Client: My target is a lysozyme inhibitor LprI-like N-terminal domain-containing protein from an unclassified Sphingomonas.

Its sequence is: MIGVVAIVLAQVGGMPPNTCANPLDQSTMTRCAYEDYDKADAQLNAQWRRTLARRRDLDKANPMDGAPTYMAALTAAQRAWIAYRDAQCAVEGQEMRGGSGEPMIAGQCLARLTRERTAYLKRVEHE

My starting nanobody is: QVQLVESGGGLVQPGRSLRLSCAASGYNFSVHPVAWYRQAPGKQRELVASISVLSKTDYADSVKGRFTISRDNGKNTVYLQMNSLKPEDTAVYYCNVYSDIYWGQGTQVTVSS

Structure prediction before any mutation:
């Protein structure tokens, strides 16, 4: 009794998707870090507009001679914070120095610190 | 410390094109998102276009298909190519780089017969 073995070419399983849910290489991990930073930056911008508008209302209600306005003080703090964030994230990236991971770490730091600032500005809005 | 300089504005006829530039010092465009805004007389400042760190672009509906934002990291410069200009595009155009905190002086675009 001769059995016939049909040889069927098995379809090789497709490559897994290389996505931010399942990053497969360093360049994808870095891309995903900066996509996350883009989202955090958008959230910060939205919150900044709300918090600044609140500060504008406070300035209208509390005009002051010779002192920085509520808007001016918050703007000065935000400018200082931006300089701090960028410098700090360069430091964190350099702690992984020389590797392809340095831009990924810098991007993750940018997203983290930006979200922390957003949370602070949300509290300031409600004060 | 951060300075943004917009240029390339002018007076043009409807249907013509302009290219705006935003050059920065004290700030690295290659690692941060950048946006173009505009403000027409008597109107609120509005977002026109944005470009992410990874060069993903987004546009206001009123300019989609006509305007293109791009970035040259080697020149630390962001561009806005404006085609098929309409009188409604008349405004001062600003580039912006952080949470509405750093603004240039703007460049005037006037679209008129």
């Amino acid at each position: 009794m001769i059995g016939v073995v049909a040889i069927v070419l098995a379809q090789v399983g497709g490559m897994p998707p290389n996505t931010c849910a399942n990053p497969l290489d360093q360049s994808t991990m870095t891309r995903c870090a900066y996509e996350d930073y883009d989202k955090a930056d958008a959230q910060l911008n939205a919150q900044w507009r709300r918090t600044l508008a609140r500060r504008r209302d406070l300035d209208k209600a509390n005009p002051m001679d010779g002192a920085p306005t509520y808007m001016a003080a918050l703007t000065a703090a935000q400018r200082a914070w931006i300089a701090y964030r960028d410098a700090q994230c360069a430091v964190e990236g350099q702690e992984m120095r020389g590797g392809s991971g340095e831009p990924m770490i810098a991007g993750q730091c940018l997203a983290r610190l930006t979200r922390e600032r957003t949370a602070y500005l949300k509290r300031v809005e409600h004060e | 410390q951060v300075q943004l300089v917009e240029s390339g504005g002018g007076l043009v006829q409807p249907g013509r094109s302009l290219r705006l530039s935003c050059a920065a010092s004290g700030y690295n465009f290659s690692v941060h998102p950048v946006a173009w805004y505009r403000q027409a007389p008597g109107k609120q400042r509005e977002l026109v276009a944005s470009i992410s760190v990874l060069s993903k672009t987004d546009y206001a509906d009123s300019v989609k298909g006509r305007f293109t934002i791009s970035r040259d990291n080697g020149k630390n410069t962001v561009y806005l190519q404006m085609n098929s200009l309409k009188p409604e595009d008349t405004a001062v155009y600003y580039c912006n780089v952080y949470s509405d905190i750093y603004w240039g002086q703007g460049t005037q675009v006037t679209v008129s017969s």

What site does it face?

Consultant: A helical surface mixing acidic, basic and hydrophobic side chains. Every structure here, and every gain, loss or tie, is a computational estimate rather than a measurement. Numbering runs sequentially along each chain, without an antibody scheme. Mutations are the binder's, and the residues they touch are the target's. Each design is compared with the best so far, the reference.

Client: In CDR1, V31 grazes target Y34, Y37 and L110; in CDR2, L54 rests on target R31, Y34 and E35. Is the V31I, L54M variant predicted to bind more strongly?

Consultant: Yes, it appears to, and it becomes the reference. I31 meets L110 and hydrogen-bonds to Y37 through backbone, while M54 trades R31 for D38. A larger hydrophobe or a more flexible one may fit better, but their effects aren't separated.

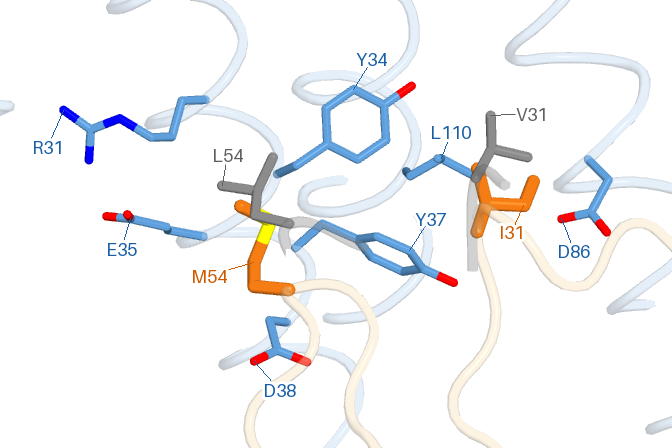
V31I and L54M, with old side chains gray, new ones orange and target residues, including Y34, Y37, D38 and L110, blue. In every panel, a dashed line is a polar contact in that particular model; only those that persist from model to model count as bonds in the text.

Client: P33 in CDR1 lies against target D41. Does P33A weaken the interaction?

Consultant: No, the predicted interaction tightens, so P33A is kept. A33 hardly reaches D41, but binder S99 gains a backbone hydrogen bond to target W48. Removing the rigid proline may let the loops settle better.

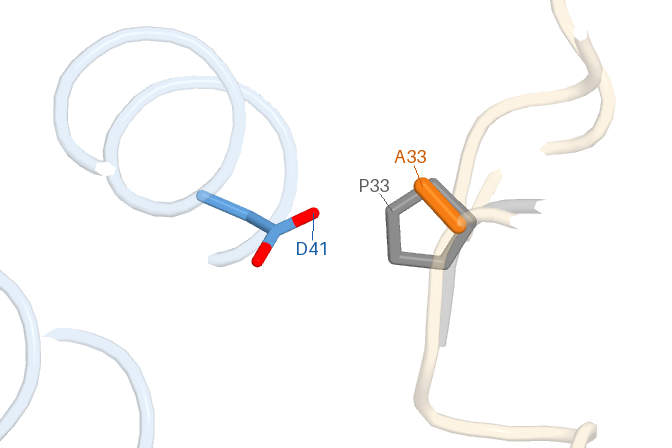
P33A beside target D41.

Client: V53 in CDR2 touches target Y37 and D38, with a backbone hydrogen bond to D38; Y98 in CDR3 touches N45. What is the expected outcome of V53H with Y98H?

Consultant: Probably greatly diminished binding. H98 hydrogen-bonds to D41 and meets I82, but H53 touches only Y34, and binder S52 and M54 lose contacts with D38. That loosened CDR2 grip may explain it.

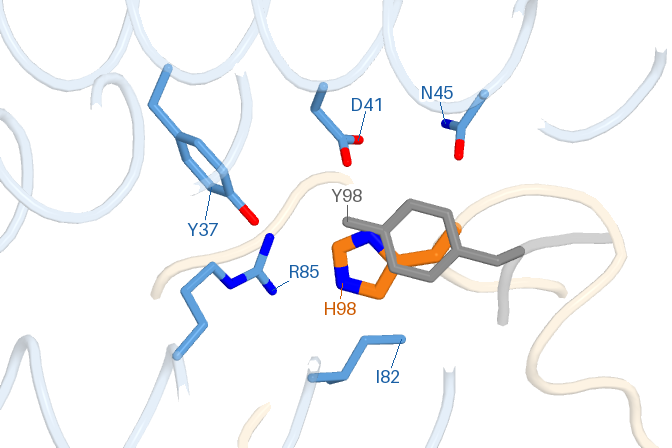
Y98H near target D41, N45 and I82.

Client: H32 hydrogen-bonds to target D86. I101 in CDR3 contacts W48, Q78, R79 and I82. Could you check whether H32K with I101V makes a stronger partner?

Consultant: No, a weaker one is predicted. K32 forms a salt bridge with D86 but sits near the like-charged R85, while V101 keeps only W48 and a backbone bond to R79. Repulsion or lost packing could be responsible.

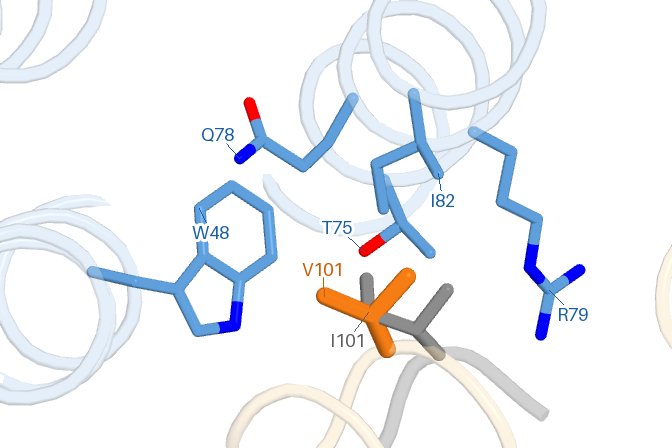
I101V among target W48, Q78, R79 and I82.

Client: V53 sits on target Y37 and D38, and S99 touches W48, with a backbone bond. Is V53L with S99N predicted to bind more strongly?

Consultant: No, it appears to bind far more weakly. L53 adds Y34 but loses the backbone bond to D38, and binder K56 loses its D38 salt bridge. N99 adds a backbone bond to N45, apparently too little to compensate.

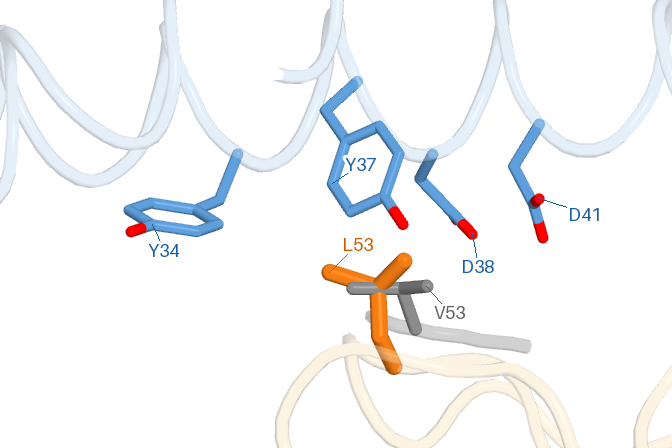
V53L with target Y34, Y37 and D38.

Client: A33 skims target D41, and M54 covers Y34, E35 and D38. Does reverting both, A33P and M54L, weaken the interaction?

Consultant: Yes, the modelled interaction weakens. P33 presses on Y37 and D41, while L54 contacts R31 and Y34, leaving both acids. This agrees with alanine's earlier advantage, though leucine's share is unknown.

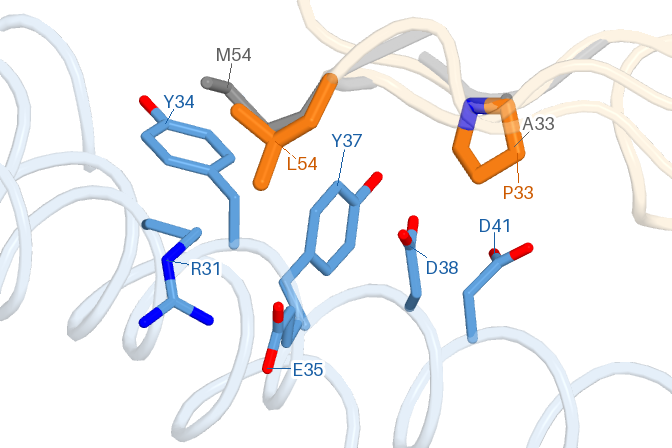
A33P and M54L near target R31, Y34, Y37 and D41, with the old binder laid onto the new pose.

Client: S99 contacts target W48, and D100 just brushes L52. What should I expect from S99I with D100S?

Consultant: Probably unchanged binding, so the reference stays. I99 retains the W48 backbone bond and leans on R49; S100 barely reaches L52 and T75. The preserved backbone bond may matter more here than either side chain.

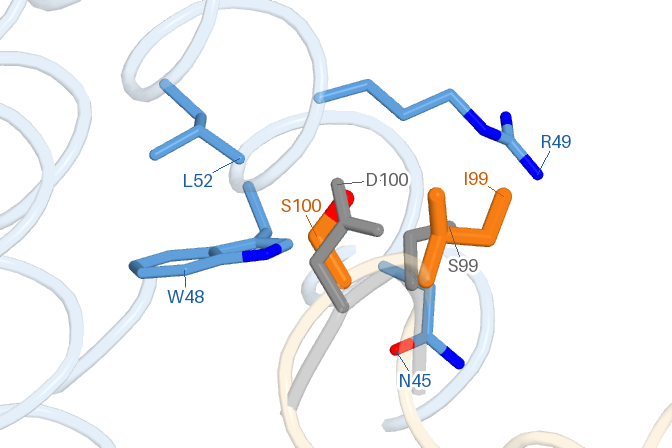
S99I and D100S near target W48, R49 and L52.

Client: V53 and M54 both touch target D38 and make backbone bonds to it. Would V53I with M54L give a stronger partner?

Consultant: No, a weaker one is expected. I53 keeps its contacts and adds D41, but L54 holds only Y34 and E35, and binder K56 loses its salt bridge. Reduced contact with D38 is a plausible cause.

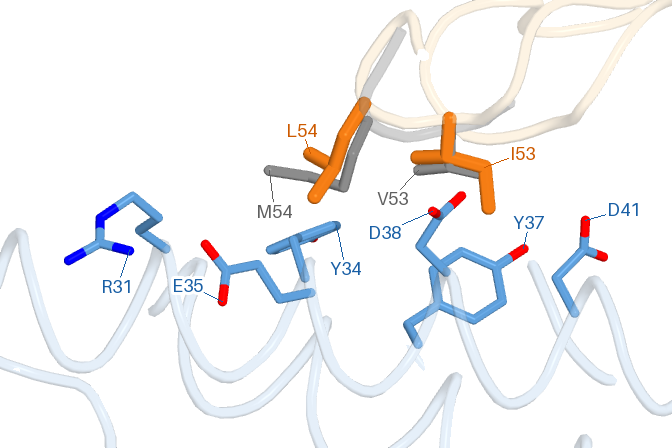
V53I and M54L with target Y34, E35, D38 and D41.

Client: I31 contacts target Y37, D86 and L110, V53 contacts Y37 and D38, and K56 pairs with D38. Are I31S, V53P and K56R together predicted to strengthen binding?

Consultant: No, it appears weaker. The new arginine preserves the salt bridge, but S31 loses D86 and L110, and P53 loses D38. Serine may be too small, and proline has no backbone NH to donate.

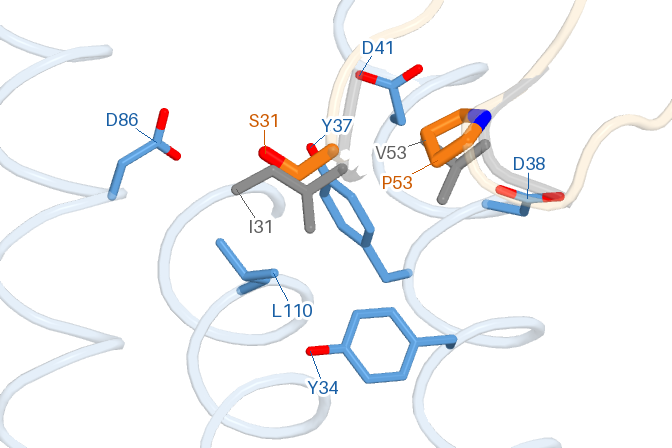
I31S and V53P near target Y37, D38, D86 and L110.

Client: I101 nestles among target W48, Q78, R79 and I82. Does I101W weaken the interaction?

Consultant: No, it is predicted to be essentially unaffected, and the reference stands. W101 lies on L52 and T75 instead, while binder D100 gains a salt bridge to R79. The exchange seems roughly even.

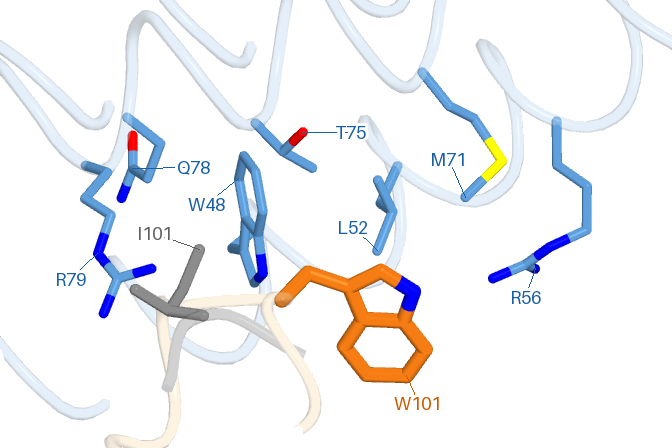
I101W among target W48, L52, T75 and R79.

Client: V53 touches target Y37 and D38, S99 touches W48, and Y102 touches R79. What is expected of V53L, S99D and Y102E?

Consultant: Probably unchanged binding. L53 adds Y34 and D41, and binder D99, D100 and E102 form salt bridges with target R49, R56 and R79. Binder K56 loses D38, however, and the cost of pulling charges from water may offset the new pairs.

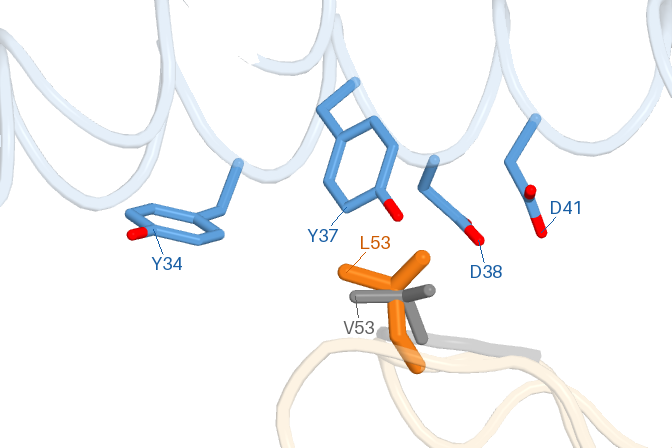
V53L beside target Y34, Y37, D38 and D41.

Client: D100 only grazes target L52. Could you check whether D100E makes a stronger partner?

Consultant: No, an equivalent one is predicted. The longer E100 rests on L52 and pairs with target R56, suggesting again that an extra salt bridge here buys little.

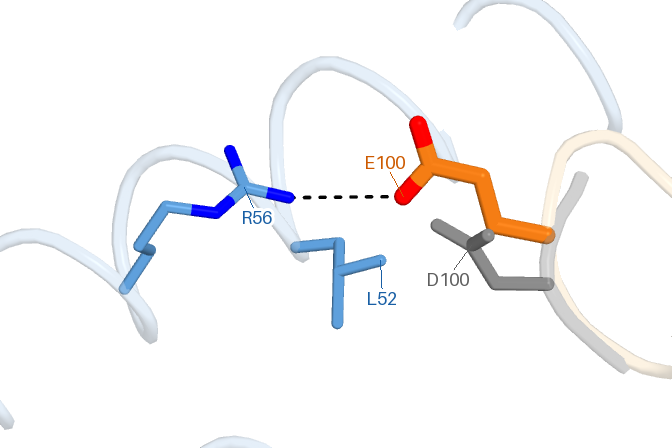
D100E with target L52 and R56.

Client: I31 leans on target D86 and L110, and M54 on Y34, E35 and D38. Is I31V with M54R predicted to bind more strongly?

Consultant: No, it appears far weaker. V31 loses D86 and binder K56 loses its salt bridge, yet R54 keeps methionine's contacts. It gains no salt bridge from the nearby acids, but the contacts don't fully explain so large a drop.

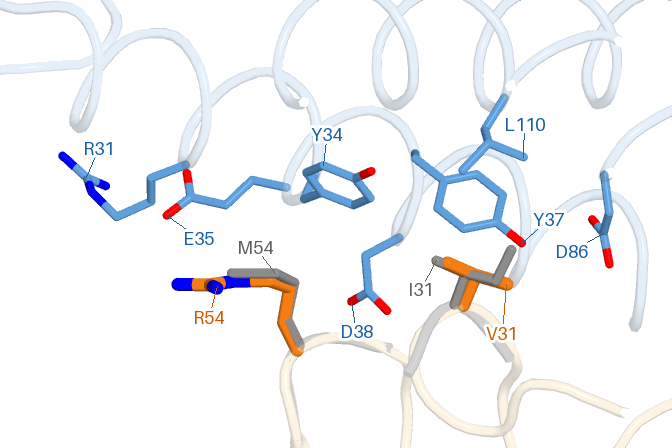
I31V and M54R near target E35, D38, D86 and L110.

Client: F29 in CDR1 has no lasting contact, S52 hydrogen-bonds to target D38, and I101 touches W48, Q78, R79 and I82. Do F29L, S52R and I101W weaken the interaction?

Consultant: No, the computed interaction tightens, and all three carry forward. R52 lies against D38 and takes over the salt bridge from binder K56. W101 meets target L52, M71 and T75, while L29 makes no stable contact. Since I101W alone is neutral, S52R is a plausible contributor, though it isn't isolated.

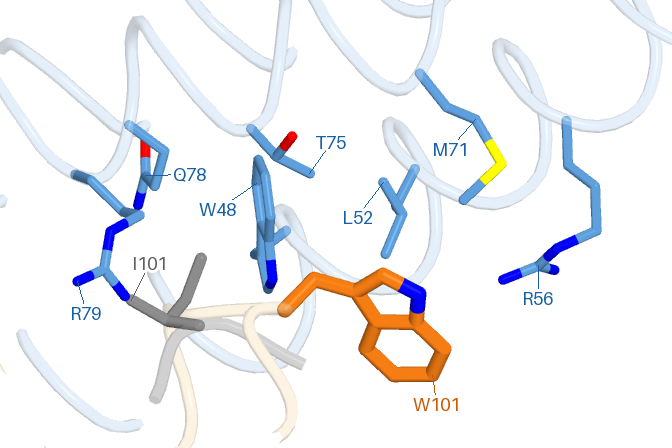
I101W near target L52, M71 and T75.

Client: Y98 rests on target N45, and S99 now touches L44, with a backbone bond to Q78. What is the expected outcome of Y98M with S99A?

Consultant: Probably improved binding, making this the reference. M98 keeps N45, A99 makes backbone bonds to N45, W48 and Q78, and binder D100 adds one to W48. Together, the slimmer side chains may let CDR3's backbone sit closer.

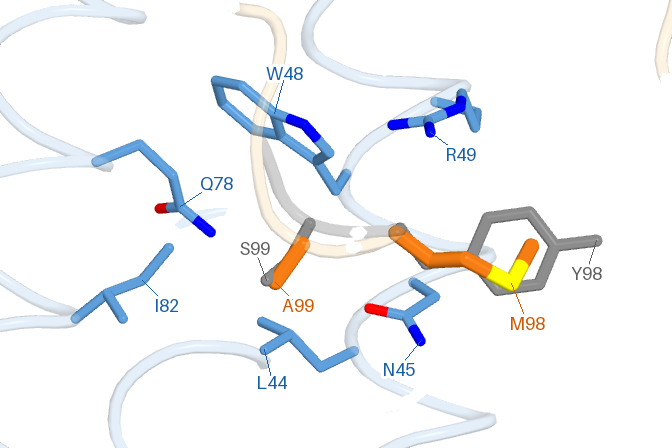
Y98M and S99A among target N45, W48 and Q78.

Client: R52 pairs with target D38, V53 covers Y37, D38 and D41, and M98 touches N45. Would R52N, V53R and M98S give a stronger partner?

Consultant: No, a far weaker one is predicted. The model can't place this binder reliably, so its contacts are unknown. Removing the charge at 52 and crowding 53 are possible causes.

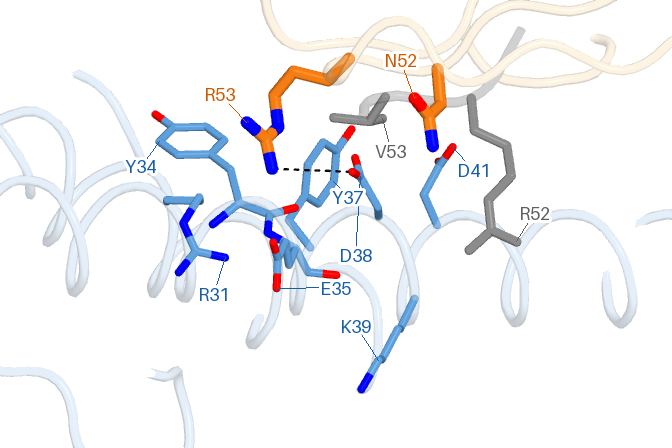
R52N and V53R with target Y37, D38 and D41.

Client: Y27 in CDR1 touches target I82, and Y102 lies along R79. Is Y27F with Y102D predicted to bind more strongly?

Consultant: No, it appears weaker. D102 forms a salt bridge with R79, but F27 leaves I82, and binder V2 and A99 lose backbone bonds to R79 and N45, respectively. Those losses may outweigh the charge pair.

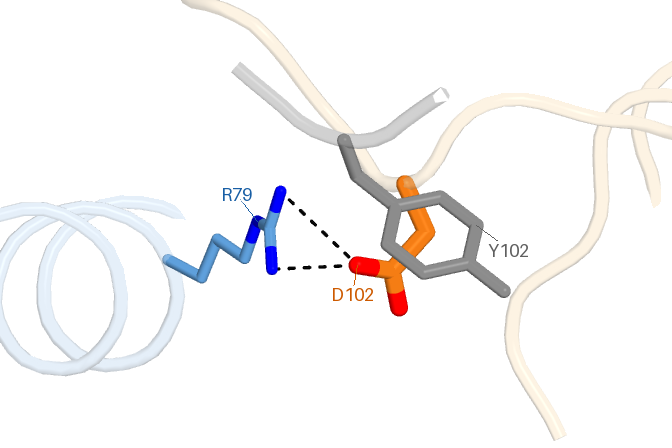
Y102D beside target R79.

Client: R52 pairs with target D38, and Y102 contacts R79. Do R52M and Y102F weaken the interaction?

Consultant: Yes, sharply, by prediction. M52 still touches D38 and F102 still touches R79, but the salt bridge goes, as does binder V2's backbone bond to R79. Either the missing charge or the missing hydroxyl could matter.

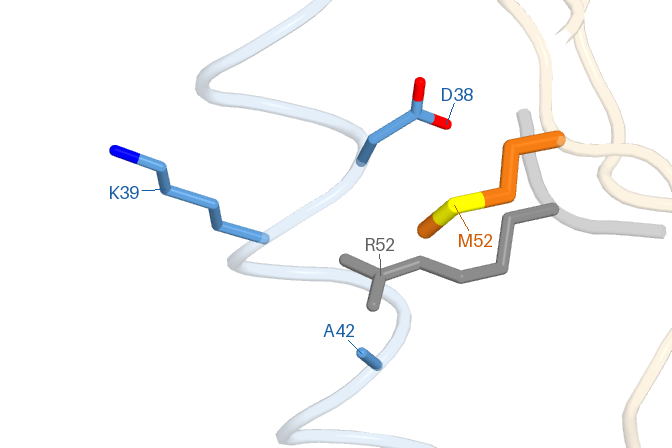
R52M near target D38, K39 and A42.

Client: V53 spans target Y37, D38 and D41, and Y102 meets R79. What should I expect from V53P with Y102F?

Consultant: Probably greatly diminished binding. P53 retains only Y37, losing the backbone bond to D38. F102 stays on R79, but binder V2 and D100 lose backbone bonds to R79 and W48. Both ends of the interface seem to suffer.

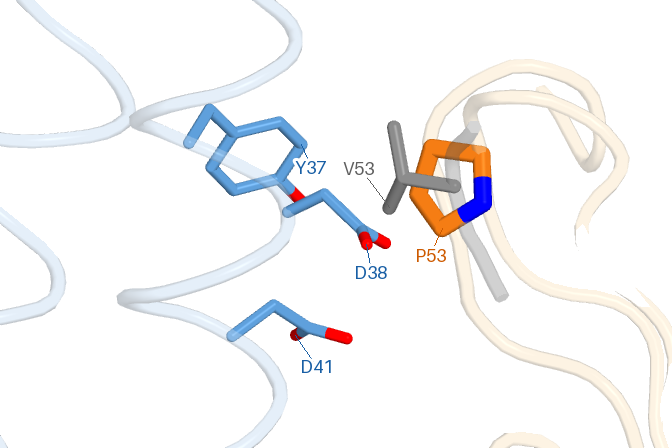
V53P with target Y37, D38 and D41.

Client: Which design is best overall?

Consultant: The one carrying F29L, V31I, P33A, S52R, L54M, Y98M, S99A and I101W. It is predicted to bind far better than the start, with a confidently modelled interface.

Its sequence is: QVQLVESGGGLVQPGRSLRLSCAASGYNLSIHAVAWYRQAPGKQRELVASIRVMSKTDYADSVKGRFTISRDNGKNTVYLQMNSLKPEDTAVYYCNVMADWYWGQGTQVTVSS

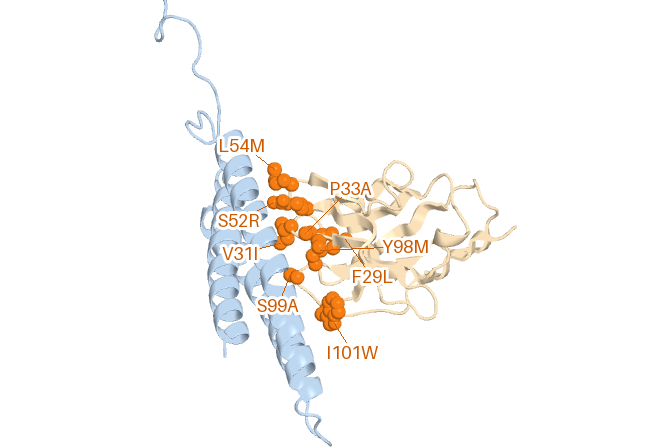
The final complex, with the target pale blue, the binder pale orange and side chains that differ from the start as orange spheres.

Client: What does this target want from a binder?

Consultant: The predictions favor a CDR2 gathered around target D38, with arginine at 52 for a salt bridge, compact valine at 53 with its backbone bond, and flexible methionine at 54. In CDR1, they favor isoleucine at 31 against target L110, histidine at 32 bonding to D86, small alanine at 33 and tyrosine at 27 on I82.

In CDR3, they favor methionine at 98 and alanine at 99, with backbone bonds to target N45, W48 and Q78. A sizeable hydrophobe at 101 covers W48, while aspartate at 100 and tyrosine at 102 engage R79.

They argue against proline at 33 and, on evidence from combined mutations, against proline or bulky polar residues at 53, leucine or arginine at 54, and removing the charge at 52. Extra salt bridges to the target's arginines bring no predicted gain in these designs, so preserve the D38 contacts and backbone bonds first.